# Editing a minibinder against a PAS domain-containing protein

The target was a PAS domain-containing protein from Paenibacillaceae, possibly a single domain of it. Its site was a mostly helical surface with a hydrophobic center and charged edges.

Target sequence: MSHTYELMEIARVGSLFLCGDWLEQVMTPERRSYVSGDDIDFDEDSFNALKRTLLLTERIDRSRRDVTCCLWVRRPDHPSRAETLIGGRSLPVEGHHIIEMGPELFRAFAGMPTSRIRSGGEETVYYPVRNSEEEIVGVLEVSVYGEPYFI

Starting binder, 63 residues: MRERLERHARRIARRLEEYFRERGMDGLAPEFSASLRKLDSGDVDFMDFRDDLFDIVARYFIR

Structure prediction before any mutation:
Amino acid sequence: MSHTYELMEIARVGSLFLCGDWLEQVMTPERRSYVSGDDIDFDEDSFNALKRTLLLTERIDRSRRDVTCCLWVRRPDHPSRAETLIGGRSLPVEGHHIIEMGPELFRAFAGMPTSRIRSGGEETVYYPVRNSEEEIVGVLEVSVYGEPYFI
Amino acid sequence: MRERLERHARRIARRLEEYFRERGMDGLAPEFSASLRKLDSGDVDFMDFRDDLFDIVARYFIR
């Protein structure tokens, strides 16, 4: 049974609590080049606000414990790529998780919420995150059966 | 930074009212307004305000 409708609602609500201006403050050019072990050089209040919002979004449906969330931003020097440094239940330590964007994530950066179902039954939703100027500055990912960041 | 948080708080509350109105749950607007008043009066900070709103949403999201 597909959970896509429920995940989309979780993502829509979670995205309302995400201020894209905070994401812009956290994802500075210096932080985007950050290598594991370096001191964090960003606004701690903005990072903590985003992190807690992701944790709350993962628990918005209190009957579920298997939802994971993270935030994607585009790489300015590689427009086909996105990166994440902020997740809900786990913050990637050393954690520049960089990918080539698939069509669903690319469409979300263009403003279209999307979903996909992968082999094994993992379901993922991508939802745009907007700043106060209504510009898309990131994408919220909400997944079930997704692999957690365990090291 | 504080002025951005206050604008964001009002935006969240408004959009949540619209979200629940679309689902036939107009009766939640007073709860969101009460949370905003606590923030405006200084009884809670923004993080407490956000947690209050998430609690309201979570209570009604799964029903």

All structures and outcomes here were computed rather than measured, and real binding may differ. The binder met the target through helices 1 and 3. Each design was made from the best so far, called the working design, and its edits were dropped unless described as kept. Edited residues belong to the binder, and the target's residues are labelled as such.

## p.Arg23Lys + p.Asp55Met

Arg23 in helix 1 formed a salt bridge with target Glu9, as Asp55 in helix 3 did with target Arg62. Predicted binding was about the same. In a shifted pose, Lys23 preserved its bridge while Met55 only grazed target Leu56, suggesting that the Asp55 bridge was dispensable.

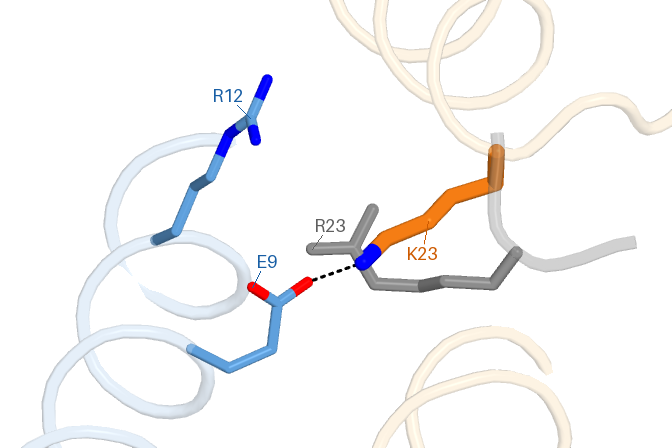
p.Arg23Lys is shown with the old side chain gray, the new one orange, and target Glu9 and Arg12 blue. In every panel, a dashed line is a polar contact in that particular model; the text goes by what most predictions agree on, which may be fewer bonds.

## p.Glu22Asp + p.Arg23Trp

Glu22 and Arg23 in helix 1 paired with target Arg12 and Glu9, respectively. The calculation disfavored the edits. No reliable pose emerged, perhaps because a shorter acid and an uncharged ring matched those charges poorly.

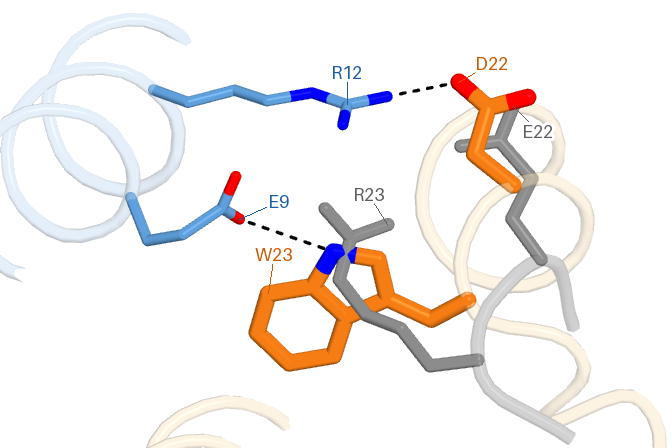
p.Arg23Trp and p.Glu22Asp appear with target Glu9 and Arg12.

## p.Glu22Tyr + p.Phe54Gly

Glu22 bridged to target Arg12, while Phe54 in helix 3 lay against target Phe17, Thr53, Leu56, Thr57 and Ile60. Predicted binding was far weaker. The binder's placement became uncertain, plausibly from losing both a charge pair and a large hydrophobic side chain.

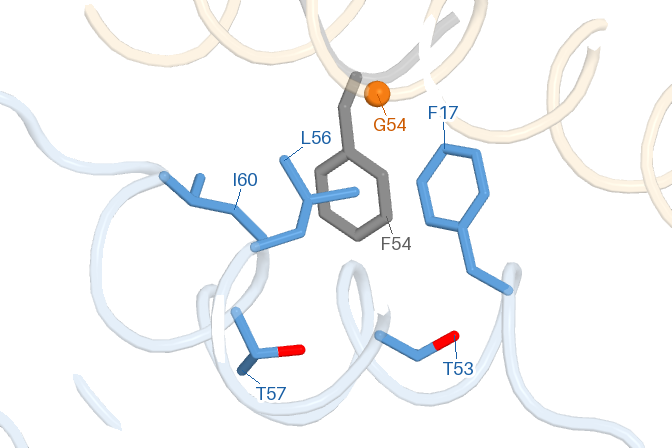
p.Phe54Gly appears with target Phe17, Leu56 and Ile60.

## p.Arg4Lys + p.Arg50Ser

Arg4 in helix 1 paired with target Asp21. Arg50 in helix 3 touched target Phe17 and Arg52 and hydrogen-bonded to target Ala49 and Thr53. The modelled interaction got much stronger, and both edits were kept. Lys4 rested on target Asp21, Ser50 scarcely reached target Phe17, and binder Arg7 and Arg11 gained hydrogen bonds to target Ser132 and Asn131, respectively. Relief of repulsion from target Arg52 may have contributed, though neither edit was tested alone.

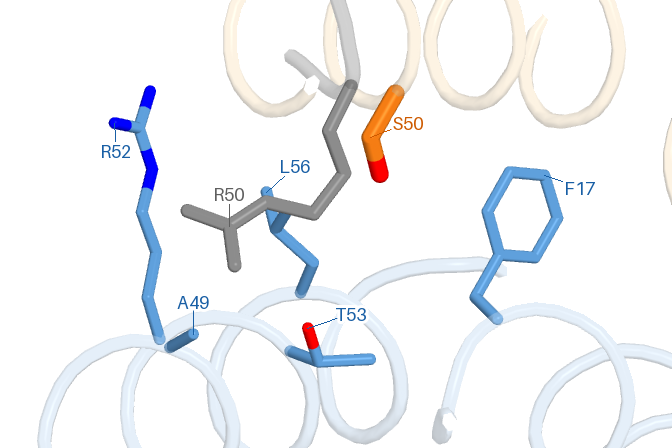
p.Arg50Ser appears with target Phe17, Ala49, Arg52 and Thr53.

## p.Arg11Tyr + p.Leu53Arg

Arg11 in helix 1 engaged target Asn131 and Glu134, and Leu53 in helix 3 touched target Phe17. This design was strongly disfavored by the calculation. It had no dependable pose, possibly because a salt bridge was removed and a charge was placed against the hydrophobic center.

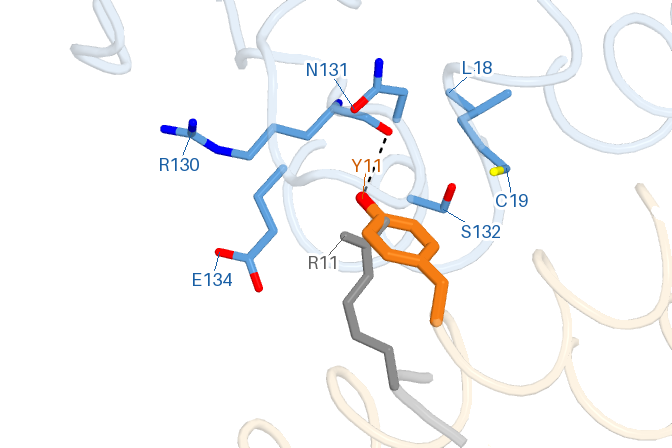
p.Arg11Tyr appears with target Arg130, Asn131 and Glu134.

## p.Leu16Trp + p.Phe54Gly

Binder Leu16 in helix 1 touched target Leu16 and Phe17, while Phe54 covered the patch around target Phe17 and Ile60. The pair was expected to hurt greatly. The complex was left uncertain; crowding at one position and a cavity at the other could explain that.

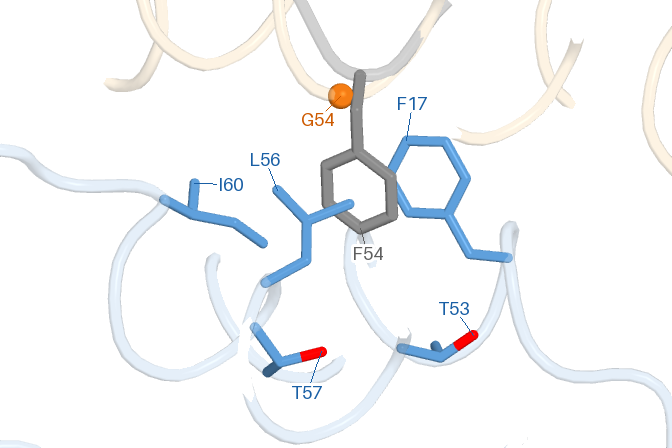
p.Phe54Gly is drawn with target Phe17, Thr53 and Ile60.

## p.Ile12Ser + p.Phe54Ser

Ile12 in helix 1 contacted target Leu16 and Phe17, sharing the latter with binder Phe54. Predicted binding became much weaker. No clear pose was found, and small polar serines probably covered this nonpolar surface poorly.

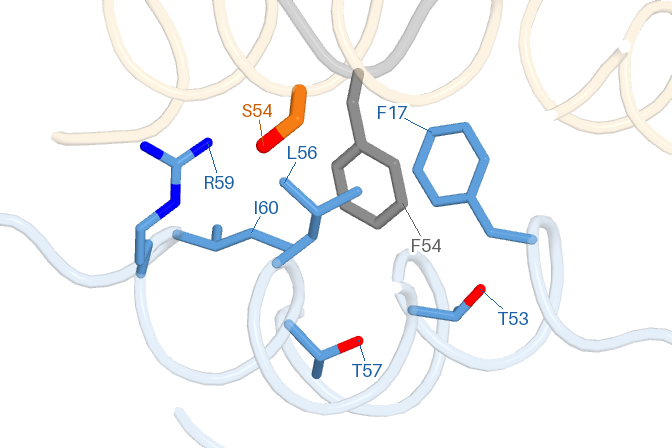
p.Phe54Ser appears with target Phe17, Leu56 and Ile60.

## p.Ile12Tyr + p.Met47Asp + p.Ser50Ile

Ile12 sat on target Leu16 and Phe17, Met47 in helix 3 on target Trp22 and Arg52, and Ser50 just beside target Phe17. The calculation strongly disfavored the combination. The pose moved, with Tyr12 reaching target Leu16, Cys19 and Gly20, and both Asp47 and Ile50 meeting target Arg52. A new salt bridge from Asp47 apparently could not offset packing lost at target Phe17 and near the binder's N-terminus.

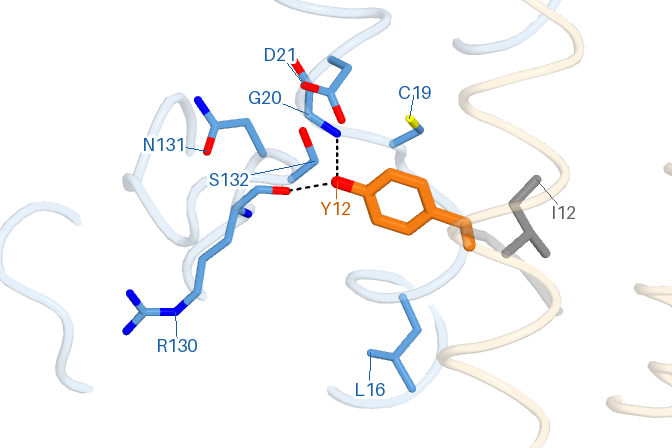
p.Ile12Tyr appears with target Leu16, Cys19 and Gly20, the old binder overlaid on the new pose.

## p.Met47Ala + p.Asp51Phe + p.Val57Gln

Along helix 3, Met47 touched target Trp22 and Arg52, Asp51 paired with that arginine, and Val57 met target Ile60. The modelled interaction got far weaker. Without a trustworthy pose, lost packing and the lost salt bridge were only possible causes.

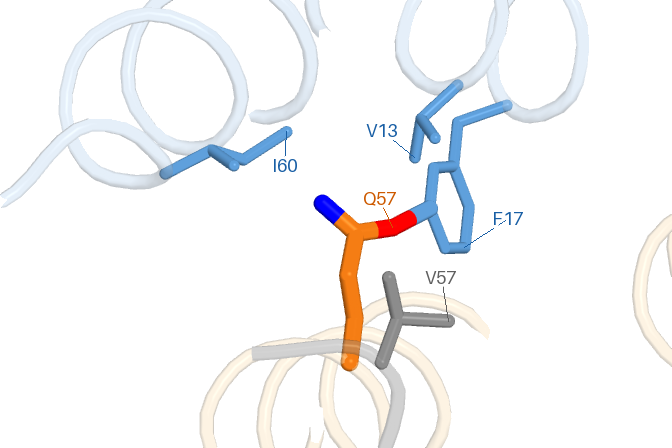
p.Val57Gln appears with target Val13, Phe17 and Ile60.

## p.Met1Leu + p.Leu16Glu

The N-terminal Met1 lay on target Asp21, Trp22 and Gln25, and binder Leu16 on target Leu16 and Phe17. These edits were expected to hurt badly. Leu1 lost target Trp22, while Glu16 bridged to target Arg12 but left target Phe17. The charge pair was probably a poor trade for central packing.

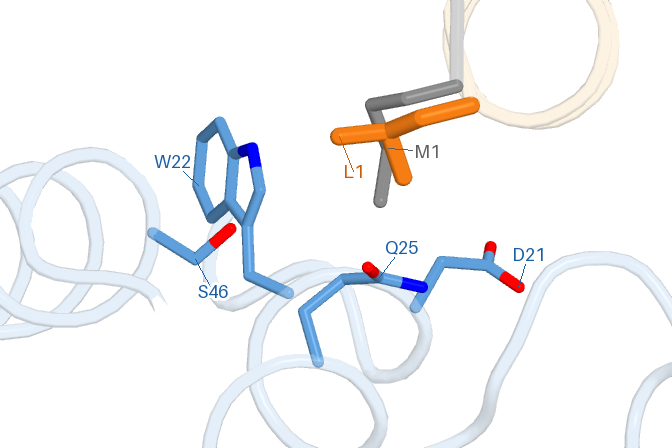
p.Met1Leu appears with target Asp21, Trp22 and Gln25.

## p.Arg11Lys + p.Tyr19Glu

Arg11 bonded to target Asn131 and Glu134. Tyr19 in helix 1 hydrogen-bonded to target Glu9 and leaned on target Arg12 and Val13. Predicted binding was much weaker. Lys11 retained only the bridge to target Glu134, and Glu19 only paired with target Arg12, again suggesting that charge could not replace packing.

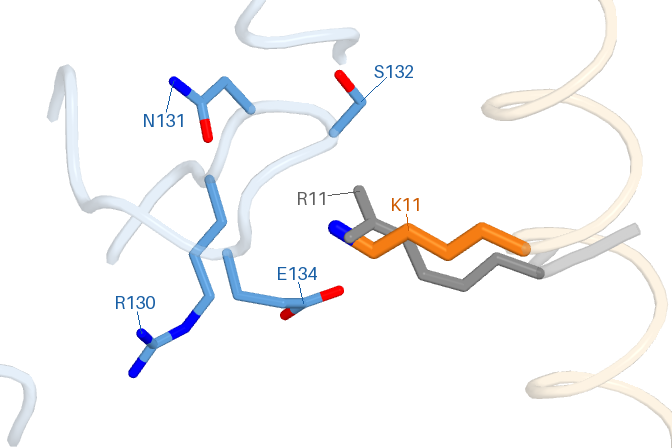
p.Arg11Lys appears with target Asn131 and Glu134.

## p.Lys4Arg + p.Leu16Phe + p.Phe54Leu

Lys4 touched target Asp21, while binder Leu16 and Phe54 both contacted target Phe17. The set was heavily disfavored by the calculation. The pose became unreliable although both central residues stayed hydrophobic, so their shape probably mattered too.

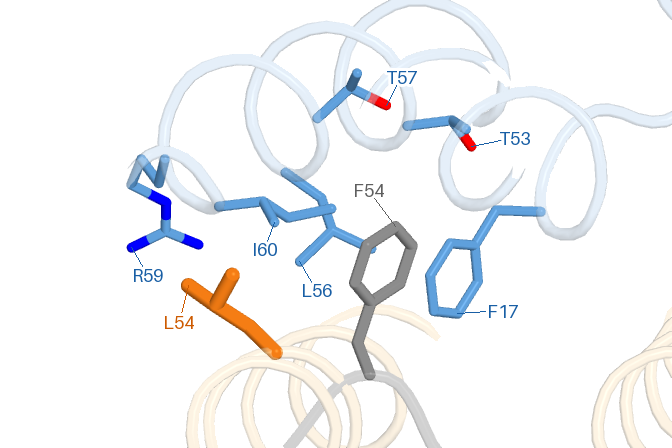
p.Phe54Leu appears with target Phe17, Leu56 and Ile60.

## p.Phe46Ile + p.Phe61Gln

At opposite ends of helix 3, Phe46 met target Trp22, and Phe61 met target Glu9, Ile10 and Asp61. The modelled interaction weakened sharply. The binder could not be placed with confidence, perhaps because one or both rings had anchored the helix.

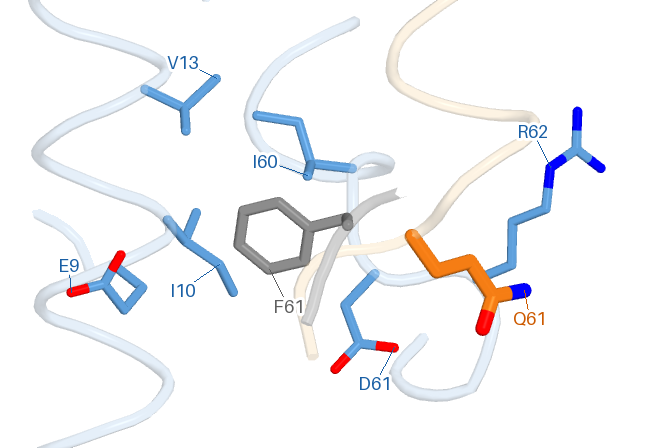
p.Phe61Gln appears with target Glu9, Ile10 and Asp61.

## p.Arg7Lys + p.Ala58Ser

Arg7 in helix 1 hydrogen-bonded to target Ser132, and Ala58 in helix 3 brushed target Ile60. Predicted binding came out far weaker. Ser58 touched target Ile60 and bonded to target Arg62, but Lys7 lost the hydrogen bond, and binder Met1 and Leu5 lost contacts. These modest changes did not fully explain so large an effect.

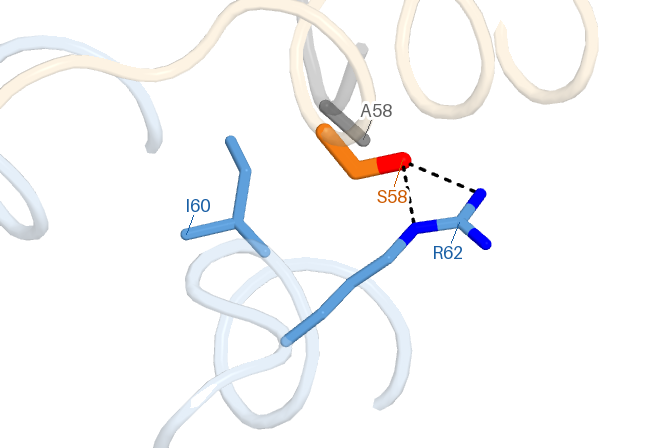
p.Ala58Ser appears with target Ile60 and Arg62.

## p.Tyr19Phe + p.Ala58Arg

Tyr19 bonded to target Glu9 and covered target Arg12 and Val13, while Ala58 hardly reached target Ile60. The calculation favored the edits, and both were kept in the working design. Phe19 lay against all three of tyrosine's partners, suggesting that the hydroxyl was unnecessary. Arg58 packed against target Ile60 and Arg62 and hydrogen-bonded to the backbone of target Arg59, which may have outweighed the nearby positive charges.

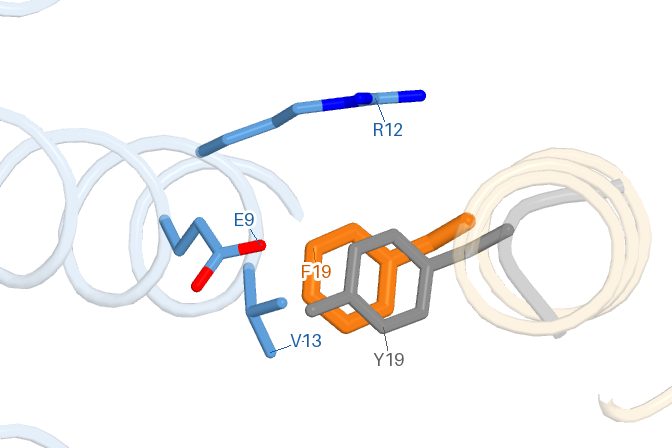
p.Tyr19Phe appears with target Glu9, Arg12 and Val13.

## p.Arg15Glu + p.Ser35Val + p.Phe54Met

Arg15 in helix 1 touched target Leu16, Ser35 in helix 2 had no steady target contact, and Phe54 covered target Phe17, Thr53, Leu56 and Ile60. Predicted binding was stronger, so all three edits were kept. Glu15 still touched target Leu16, Val35 stayed off the interface, and Met54 retained target Phe17 and Ile60. Flexible methionine may have fitted where branched leucine or smaller residues could not, but the contacts did not explain the gain.

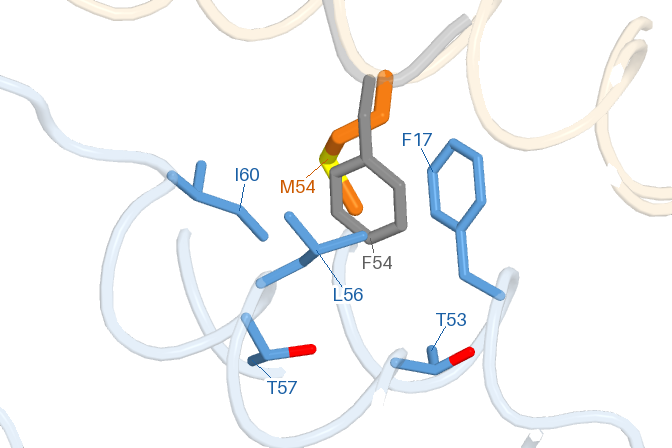
p.Phe54Met appears with target Phe17, Leu56 and Ile60.

## p.Ile12Ala + p.Asp45Thr

Ile12 rested on target Leu16 and Phe17, whereas the loop residue Asp45 had no lasting target contact. The edits were expected to hurt. Ala12 reached only target Leu16, and Thr45 remained off the interface. As with serine and tyrosine, position 12 probably fitted target Phe17 less well.

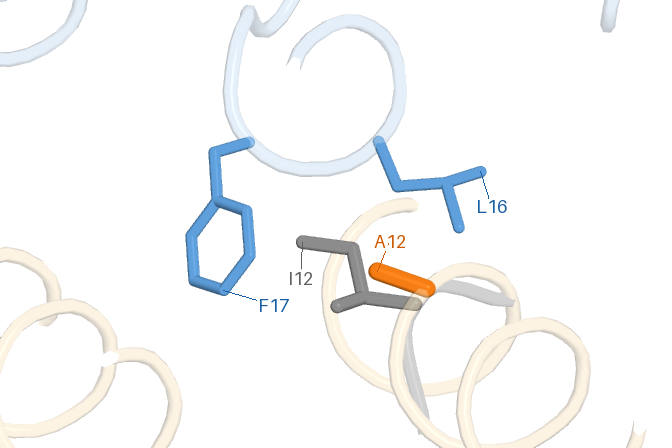
p.Ile12Ala appears with target Leu16 and Phe17.

## p.His8Tyr + p.Arg11Tyr

His8 in helix 1 bonded to the backbone of target Leu16 and touched target Cys19, while Arg11 now lay against target Arg130 and Glu134. The modelled interaction got weaker. Tyr8 preserved those contacts and added target Asn131 and Ser132, and Tyr11 met target Leu16 and Glu134. Binder Leu5 and Arg58 lost contacts, so the added bulk may have disturbed the fit elsewhere.

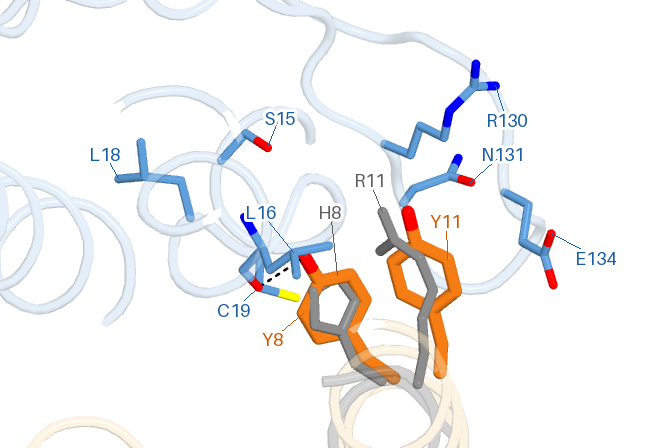
p.His8Tyr and p.Arg11Tyr appear with target Leu16, Cys19, Asn131 and Glu134.

## p.Arg23Tyr + p.Arg58Tyr

Arg23 paired with target Glu9, and Arg58 engaged target Arg59, Ile60 and Arg62. The calculation strongly disfavored this design. The tyrosines touched the same partners, but the salt bridge at position 23 and the hydrogen bonds at 58 were gone, a likely cost.

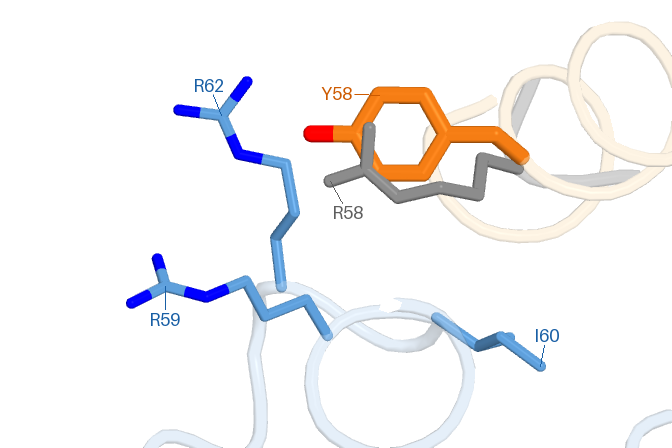
p.Arg58Tyr appears with target Arg59, Ile60 and Arg62.

## The final design and what the predictions favored

The best design carried p.Arg4Lys + p.Arg15Glu + p.Tyr19Phe + p.Ser35Val + p.Arg50Ser + p.Phe54Met + p.Ala58Arg. Its interface was confidently modelled, and its predicted binding was far stronger than at the start.

Final sequence: MREKLERHARRIARELEEFFRERGMDGLAPEFSAVLRKLDSGDVDFMDFSDDLMDIVRRYFIR

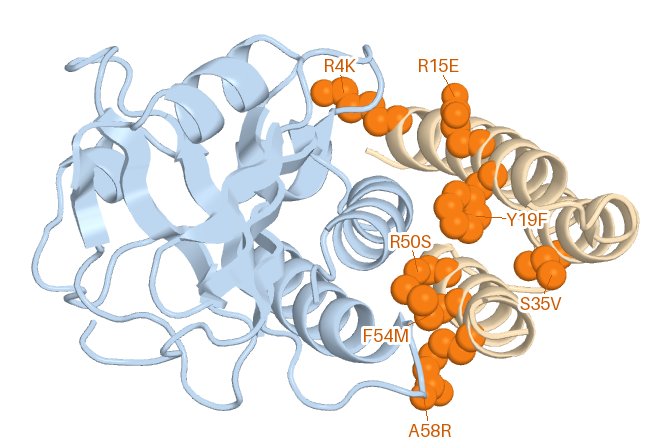
The final complex shows the target in pale blue, the binder in pale orange, and side chains differing from the start as orange spheres.

Because edits came in groups, preferences at single positions remained inferences. The predictions favored a hydrophobic center of binder Ile12, Leu16, Leu53, Met54 and Val57 around target Phe17, flanked by aromatic rings at binder positions 19, 46 and 61. At the rim, they favored binder Glu22, Arg23 and Asp51 opposite target Arg12, Glu9 and Arg52, along with hydrogen bonds from binder Arg7, His8 and Arg58. At binder position 50, near target Arg52, they preferred a small neutral residue. They disfavored designs that put tiny, polar or charged residues in the center, enlarged binder positions 12 or 16, or traded hydrophobic packing for a new salt bridge.